# Fitting a helical minibinder to a DUF1285 domain-containing protein

This site posed a problem of mixed chemistry. Its aromatic and aliphatic side chains lay among charged residues and polar loops, so a binder had to cover nonpolar surface without stranding polar groups away from water. The target was a DUF1285 domain-containing protein from Bdellovibrionota, possibly a single domain of it, and the binder was a 68-residue minibinder.

Target sequence: MADHPDSHPIFVDRETIRLTKEGVFLSDGDEITHGKTVAAFHRFLDRDGEGYFIRIGGDFKRIEVEDTARFVTGIAWKSETEPVELTLASGERENLDPSTIAFRPGRLTCRVGAKREEAKFLRQAYLELLMHALADENGYTLRLGGKTIALGKL

Starting binder sequence: MKDDEEDLKILLNLLDDIKEEYEILEKRIEETKDEEDKEKMKKIKEFLWILFQWIKKIIVRMKEEMEQ

In silico complex, binder last:
């Protein structure tokens, strides 16, 4: 296998990339802060049976993922009966599947994409969705596309 | 392919934005007095340069494959 003399740039071979539980990419421990780079890394992030990687144009880089690899950064709410549209850290959009919601205080996740990967709601998206919760004597509930999600008692 | 054209658009836009950020950092480094902050900005600049070279190489390869 001598087919890669120039196929491995220094970045691919040298940098250690870690995706934190807050959705931040670190390169050798330093935060990558360039917004379009971060969005591109989220967009080109994928996984196989061995773990996660960033793949762009035939090059790929294995990465470490602390918690989830997908993140919800925003939502669009229309009504209790219409789908909630998610905005992911990649910039991609899709409808929330309410059947995939998992909730505990401080952690809200769902499943996204063709591979149905776990996506964690970041703080703003978490609060934006929870502002639509209704209180009653049994606690808070959230109605999404005709489904009811119990969030817990006061 | 259709996905390749969209990816190429994204990468071209990314490359331009990396170049702009690199140039902004060069100016900020000259203006920064705190040596610790300056060193952090230099590390970011070096990262962007390495990334720029990697993305540029990918773009060249993709354009050659699309012309095949």

At the start, the binder's first helix lay along target H34, K36, T37, R43 and F44, while its second reached target F11, I32, F41, I56 and D59. All complexes described here were computer models, and every binding outcome was a prediction drawn from them, not a measurement. Each step mutated the template, meaning the best design up to that point.

## Step 1. Binder positions 14 and 18

With L to Y at position 14 and I to D at position 18, predicted affinity sank far below the template's. Binder L14 had packed against target K36 and T37, while binder I18 had grazed target H34 and T37. The variant could not be placed reliably on the target. Added bulk or a poorly solvated carboxylate might have been responsible, but the pair could not be separated.

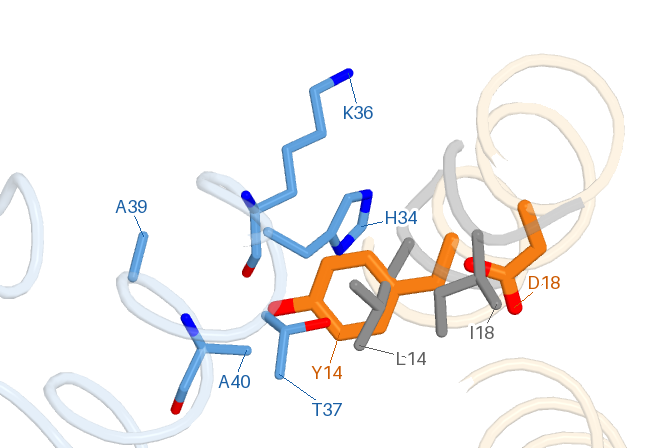
L to Y at position 14 and I to D at position 18, overlaid on the earlier pose near target H34, K36 and T37, with old side chains gray, new ones orange and target residues blue. Here and below, any dashes link polar atoms that lie close in one sampled model; only those that persist from model to model count as bonds in the text.

## Step 2. Binder position 10

In predicted binding, the variant with I to E at position 10 was severely impaired. Binder I10 had packed against target R43 and F44. The glutamate formed a salt bridge with that arginine, but binder D7 lost its contacts with both residues, and binder D17 lost its hydrogen bond to target H34. The new ion pair apparently could not repay those losses and the missing nonpolar packing.

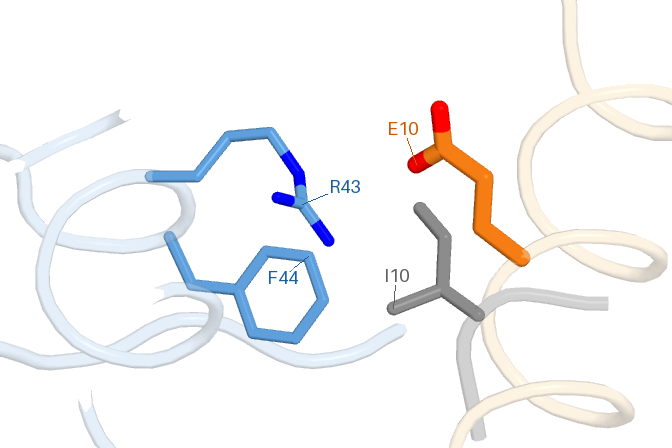
I to E at position 10, beside target R43 and F44.

## Step 3. Binder position 10

For I to S at position 10, the model expected binding to fall steeply. No dependable pose emerged. Serine is small and uncharged, so the result suggested that removing the hydrophobic cover from target R43 and F44 was costly in itself.

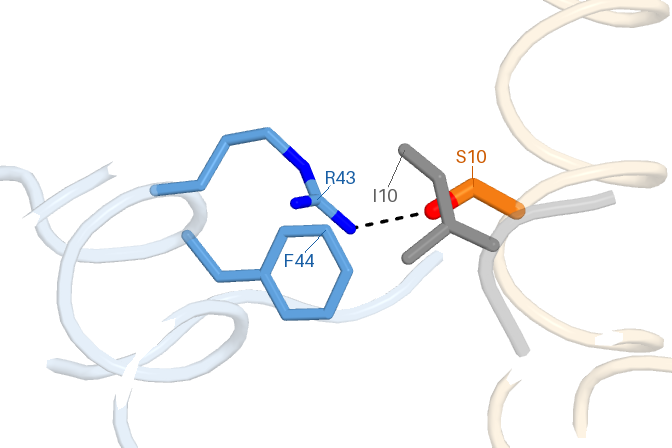
I to S at position 10, beside target R43 and F44.

## Step 4. Binder position 14

After L to R at position 14, the binder was predicted to hold the target far more loosely than the template did. Its placement was again uncertain. The leucine had rested on target K36 and T37, where a long cation would plausibly fit badly and repel the lysine.

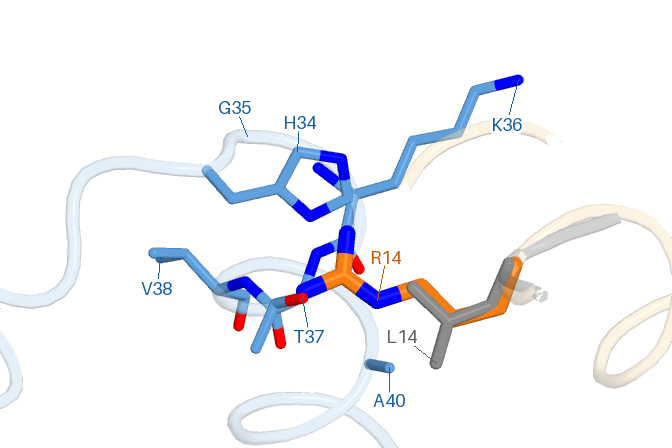
L to R at position 14, overlaid on the earlier pose near target K36, T37 and A40.

## Step 5. Binder position 44

Next came I to K at position 44, which enhanced predicted binding. Binder I44 had made no consistent contact, the lysine only brushed target T33, and binder D17 lost its salt bridge to target K36. These contacts did not explain the gain, although lysine generally suits a water-facing position better than isoleucine does. This variant became the template.

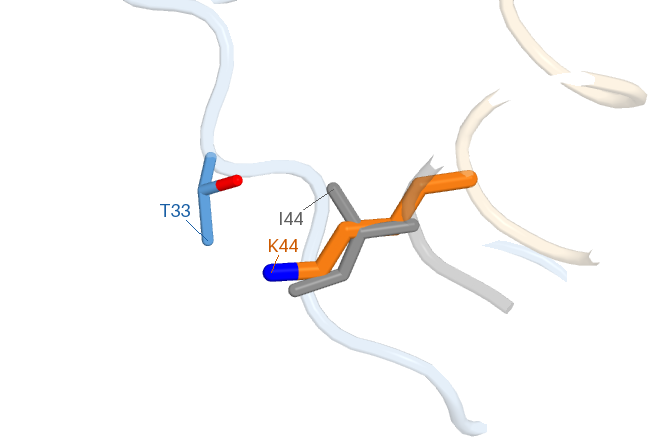
I to K at position 44, near target T33.

## Step 6. Binder positions 51 and 61

With L to F at position 51 and R to Y at position 61, affinity probably dropped below the template's. Binder F51 packed against target T37 and F41 as the leucine had. Binder Y61 gave up the arginine's salt bridge to target D59 and found no steady partner. Other contacts shifted too, including binder L14 leaving target T37, so neither mutation could be blamed alone.

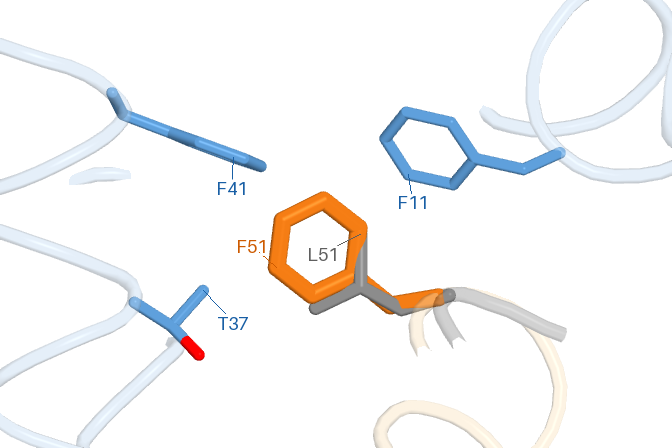
L to F at position 51, among target F11, T37 and F41.

## Step 7. Binder positions 18 and 22

The variant with I to T at position 18 and Y to F at position 22 was impaired in predicted binding. Binder T18 skimmed target H34 and T37 just as the isoleucine had, and position 22 had no lasting contact in either form. Binder D17 even regained its salt bridge to target K36. The contacts left the decline unexplained.

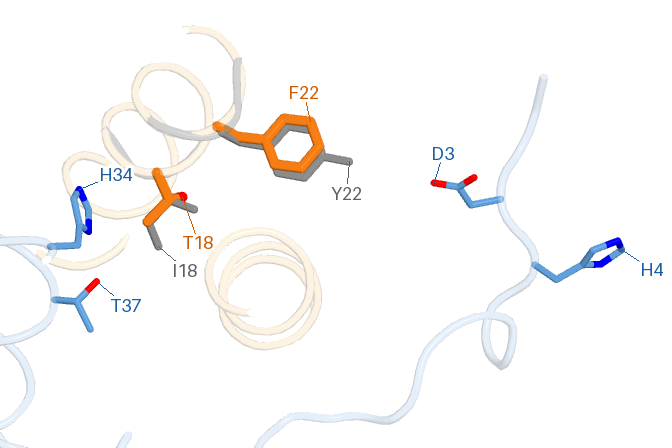
I to T at position 18 and Y to F at position 22, with target H4, H34 and T37.

## Step 8. Binder positions 17 and 50

For D to S at position 17 with I to D at position 50, the model expected binding to rise. Binder S17 retained the aspartate's hydrogen bonding to target H34, added a backbone-mediated bond to it, and still packed against target K36. Binder D50 stayed against target F11 despite the like charge of target E15 nearby, and binder L51 now reached that phenylalanine too. A small polar residue may have fitted the histidine's loop better, but neither mutation was isolated. Both were carried forward.

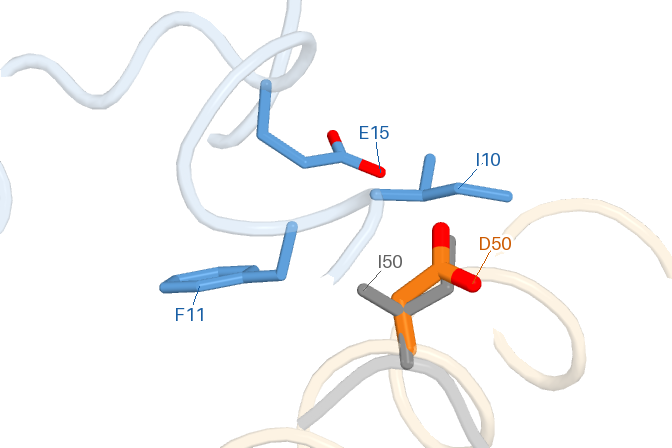
I to D at position 50, near target I10, F11 and E15.

## Step 9. Binder positions 47 and 61

After F to V at position 47 and R to S at position 61, the modeled binder held on much more loosely than the template. Binder F47 had spanned target F11, S27, I32, T37 and F41, whereas valine touched only target D30. Binder S61 lost the salt bridge to target D59. Emptying the ring's broad, largely nonpolar seat seemed the likelier cause, though both mutations could have contributed.

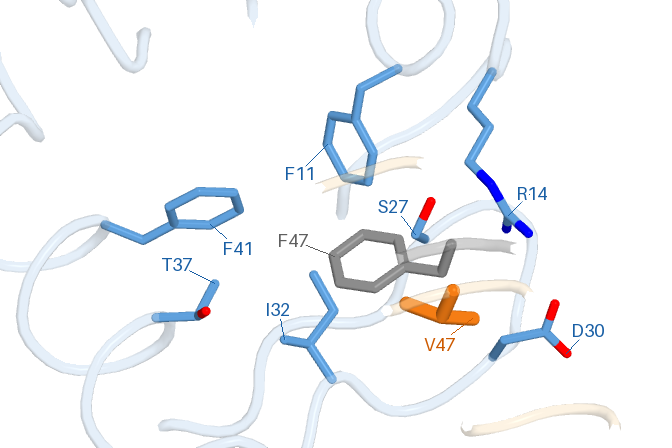
F to V at position 47, with target F11, S27, D30, I32, T37 and F41.

## Step 10. Binder positions 10 and 11

This step examined I to R at position 10 with L to F at position 11, and predicted binding was greatly diminished. Binder R10 replaced nonpolar packing with a positive charge close to target R43. Binder F11 preserved the leucine's contacts with target F44 and I56. Repulsion and lost packing at position 10 offered a reasonable explanation, although crowding by the new ring was not excluded.

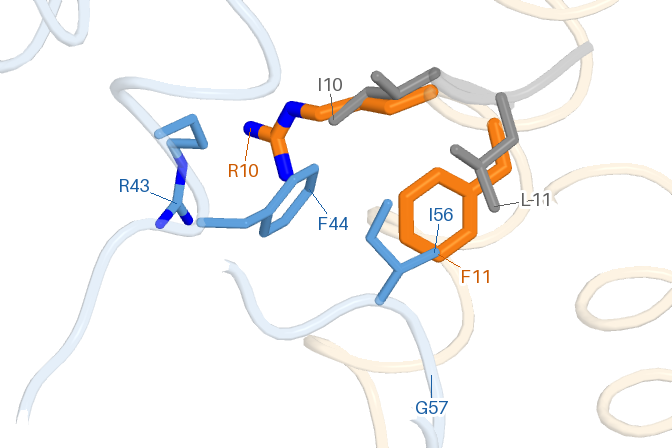
I to R at position 10 and L to F at position 11, near target R43, F44 and I56.

## Step 11. Binder position 17

With S to R at position 17, predicted affinity fell far below the template's. Binder S17 had hydrogen-bonded to target H34 and lain against target K36, but the variant had no trustworthy pose. Where serine and aspartate had both fitted, arginine was presumably too long and wrongly charged for the neighboring lysine.

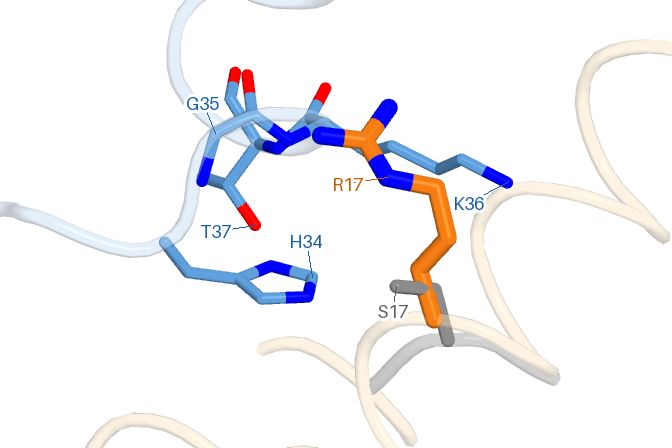
S to R at position 17, overlaid on the earlier pose near target H34, G35 and K36.

## Step 12. Binder positions 58 and 61

The variant with I to A at position 58 and R to Y at position 61 was improved in predicted binding. Binder A58 still touched target I56 but no longer target D59. Binder Y61 exchanged the salt bridge to target D59 for packing against target D3, G57 and G58, whose glycines leave backbone accessible to a flat ring. Binder W54 gained a hydrogen bond to the backbone of target I56, and binder K43 paired with target D30.

The same tyrosine had found no partner in step 6, so the smaller alanine may have let it settle against the loop. This pair entered the template together.

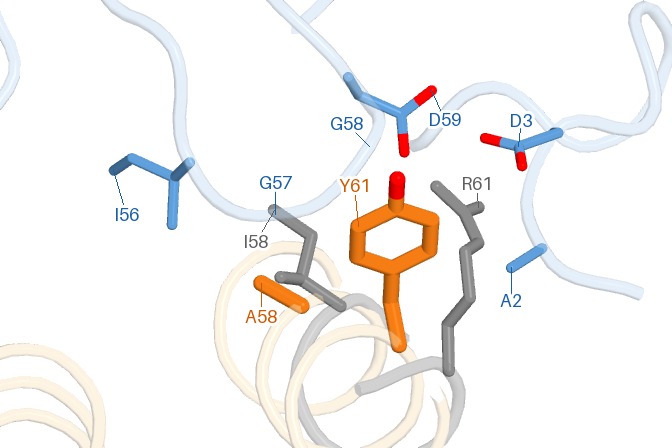
I to A at position 58 and R to Y at position 61, with target D3, I56, G57, G58 and D59.

## Step 13. Binder positions 10 and 43

For I to F at position 10 with K to R at position 43, the model expected binding to hold steady. Binder F10 kept target R43 and F44 covered and extended to target K36, A39 and A40, while binder L14 lost target T37. Binder R43 preserved the lysine's salt bridge to target D30. Each mutation retained its position's basic chemistry, and the template stayed.

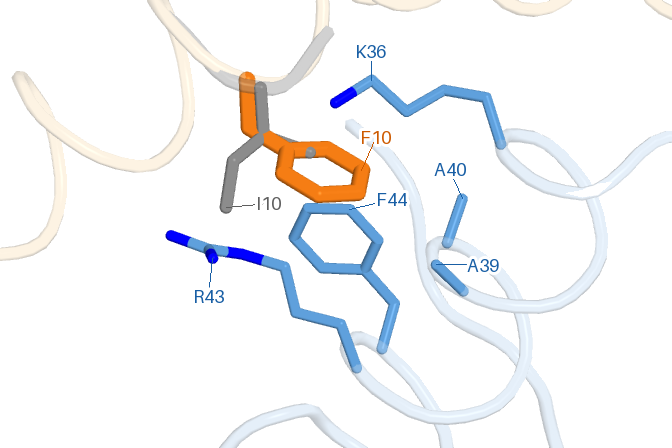
I to F at position 10, with target K36, A39, A40, R43 and F44.

## Step 14. Binder positions 10 and 51

After I to F at position 10 and L to F at position 51, the binder was predicted to grip about as tightly as the template. Binder F10 again spread onto target A39 and A40. Binder F51 kept target T37 and F41 but traded target F11 for I56, while binder W54 lost target P9 and V12. The larger rings seemed to redistribute packing without improving it.

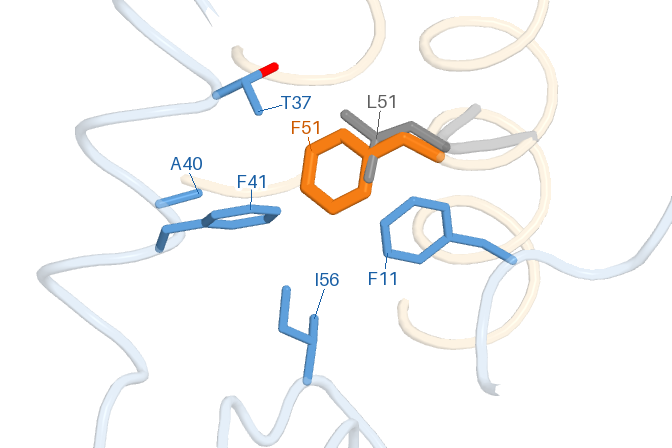
L to F at position 51, with target F11, T37, F41 and I56.

## Step 15. Binder position 46

Here the mutation was E to K at position 46, and predicted binding was essentially unaffected. Binder E46 had no regular partner. The lysine lay near the like-charged target R14, which now formed a salt bridge with binder D50. These effects may have canceled, or been weak in water.

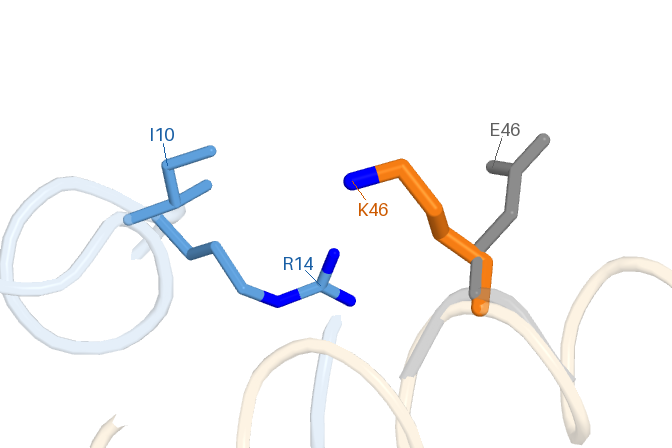
E to K at position 46, near target I10 and R14.

## Step 16. Binder positions 13 and 43

With N to D at position 13 and K to R at position 43, affinity probably stayed level with the template's. Binder D13, like the asparagine, scarcely reached target K36, so its charge found little use. Either cation at binder position 43 paired with target D30.

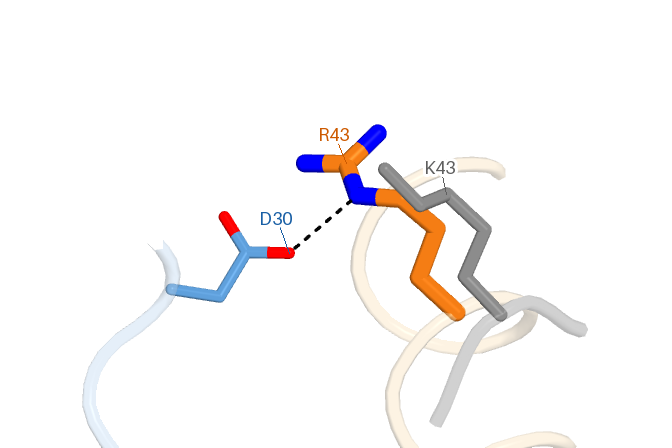
K to R at position 43, beside target D30.

## Step 17. Binder positions 21 and 58

The variant with E to I at position 21 and A to F at position 58 was heavily impaired in predicted binding. Binder I21 packed against target H34 as the glutamate had. Binder F58 touched target G57 as well as I56, while binder I55 lost its hold on that isoleucine. The ring may have wedged the helix away from the loop, though a cost at position 21 remained possible.

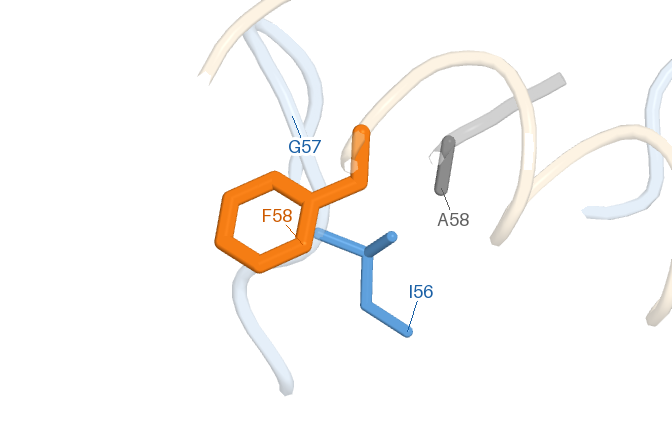
A to F at position 58, against target I56 and G57.

## Step 18. Binder position 10

For I to F at position 10 alone, the model expected binding to remain about the same. Binder F10 added target A39 and A40 to the isoleucine's contacts, while binder L14 again lost target T37 and binder F47 gained it. The position apparently needed a sizable hydrophobe, with no reward for extra bulk.

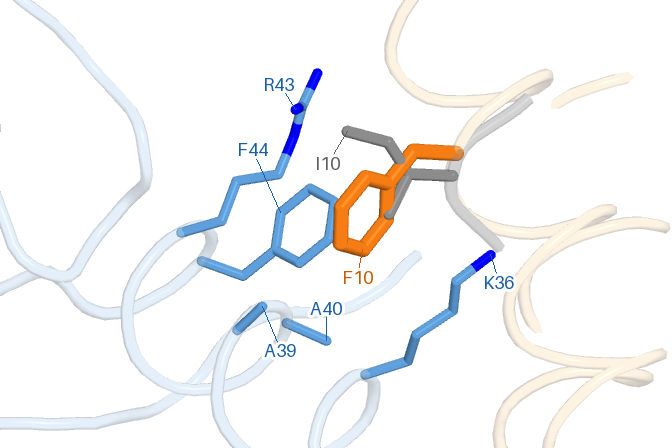
I to F at position 10, with target A39, A40, R43 and F44.

## The final design

The best design came from step 12, and its predicted binding far exceeded that of the start. It carried I to K at position 44, D to S at position 17, I to D at position 50, I to A at position 58 and R to Y at position 61.

Final binder sequence: MKDDEEDLKILLNLLDSIKEEYEILEKRIEETKDEEDKEKMKKKKEFLWDLFQWIKKAIVYMKEEMEQ

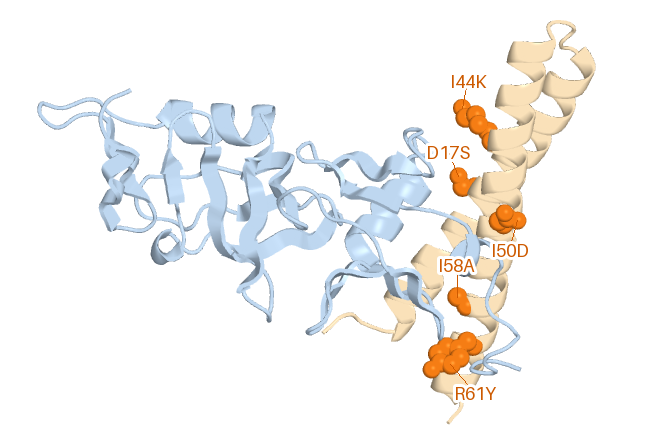
The whole final complex, with the target pale blue, the binder pale orange and side chains that differ from the start as orange spheres.

## What this target wanted from a binder

On the binder's first helix, the predictions favored I or F at position 10 over target R43 and F44, and leucine at position 14 against target K36 and T37. Position 17 suited a short hydrogen-bonding residue beside target H34. Binder D7 paired with target R43 and binder L11 covered target F44 and I56, though neither was tested alone.

On the second helix, they favored keeping binder F47 over target F11 and I32, and a hydrophobe at position 51 against target T37 and F41. Binder W54, never mutated, lay across target F11, V12 and I56. Alanine at position 58 with tyrosine at 61 suited the target's glycine loop. Lysine was preferred to isoleucine at position 44, and either K or R at position 43 paired with target D30.

The predictions argued against polar or charged residues at binder position 10 and arginine at 14 or 17. On the weaker evidence of paired mutations, they also disfavored shrinking position 47 or putting a ring at 58. Overall, they favored preserving well-fitted nonpolar packing over adding bulk or trading that packing for a salt bridge.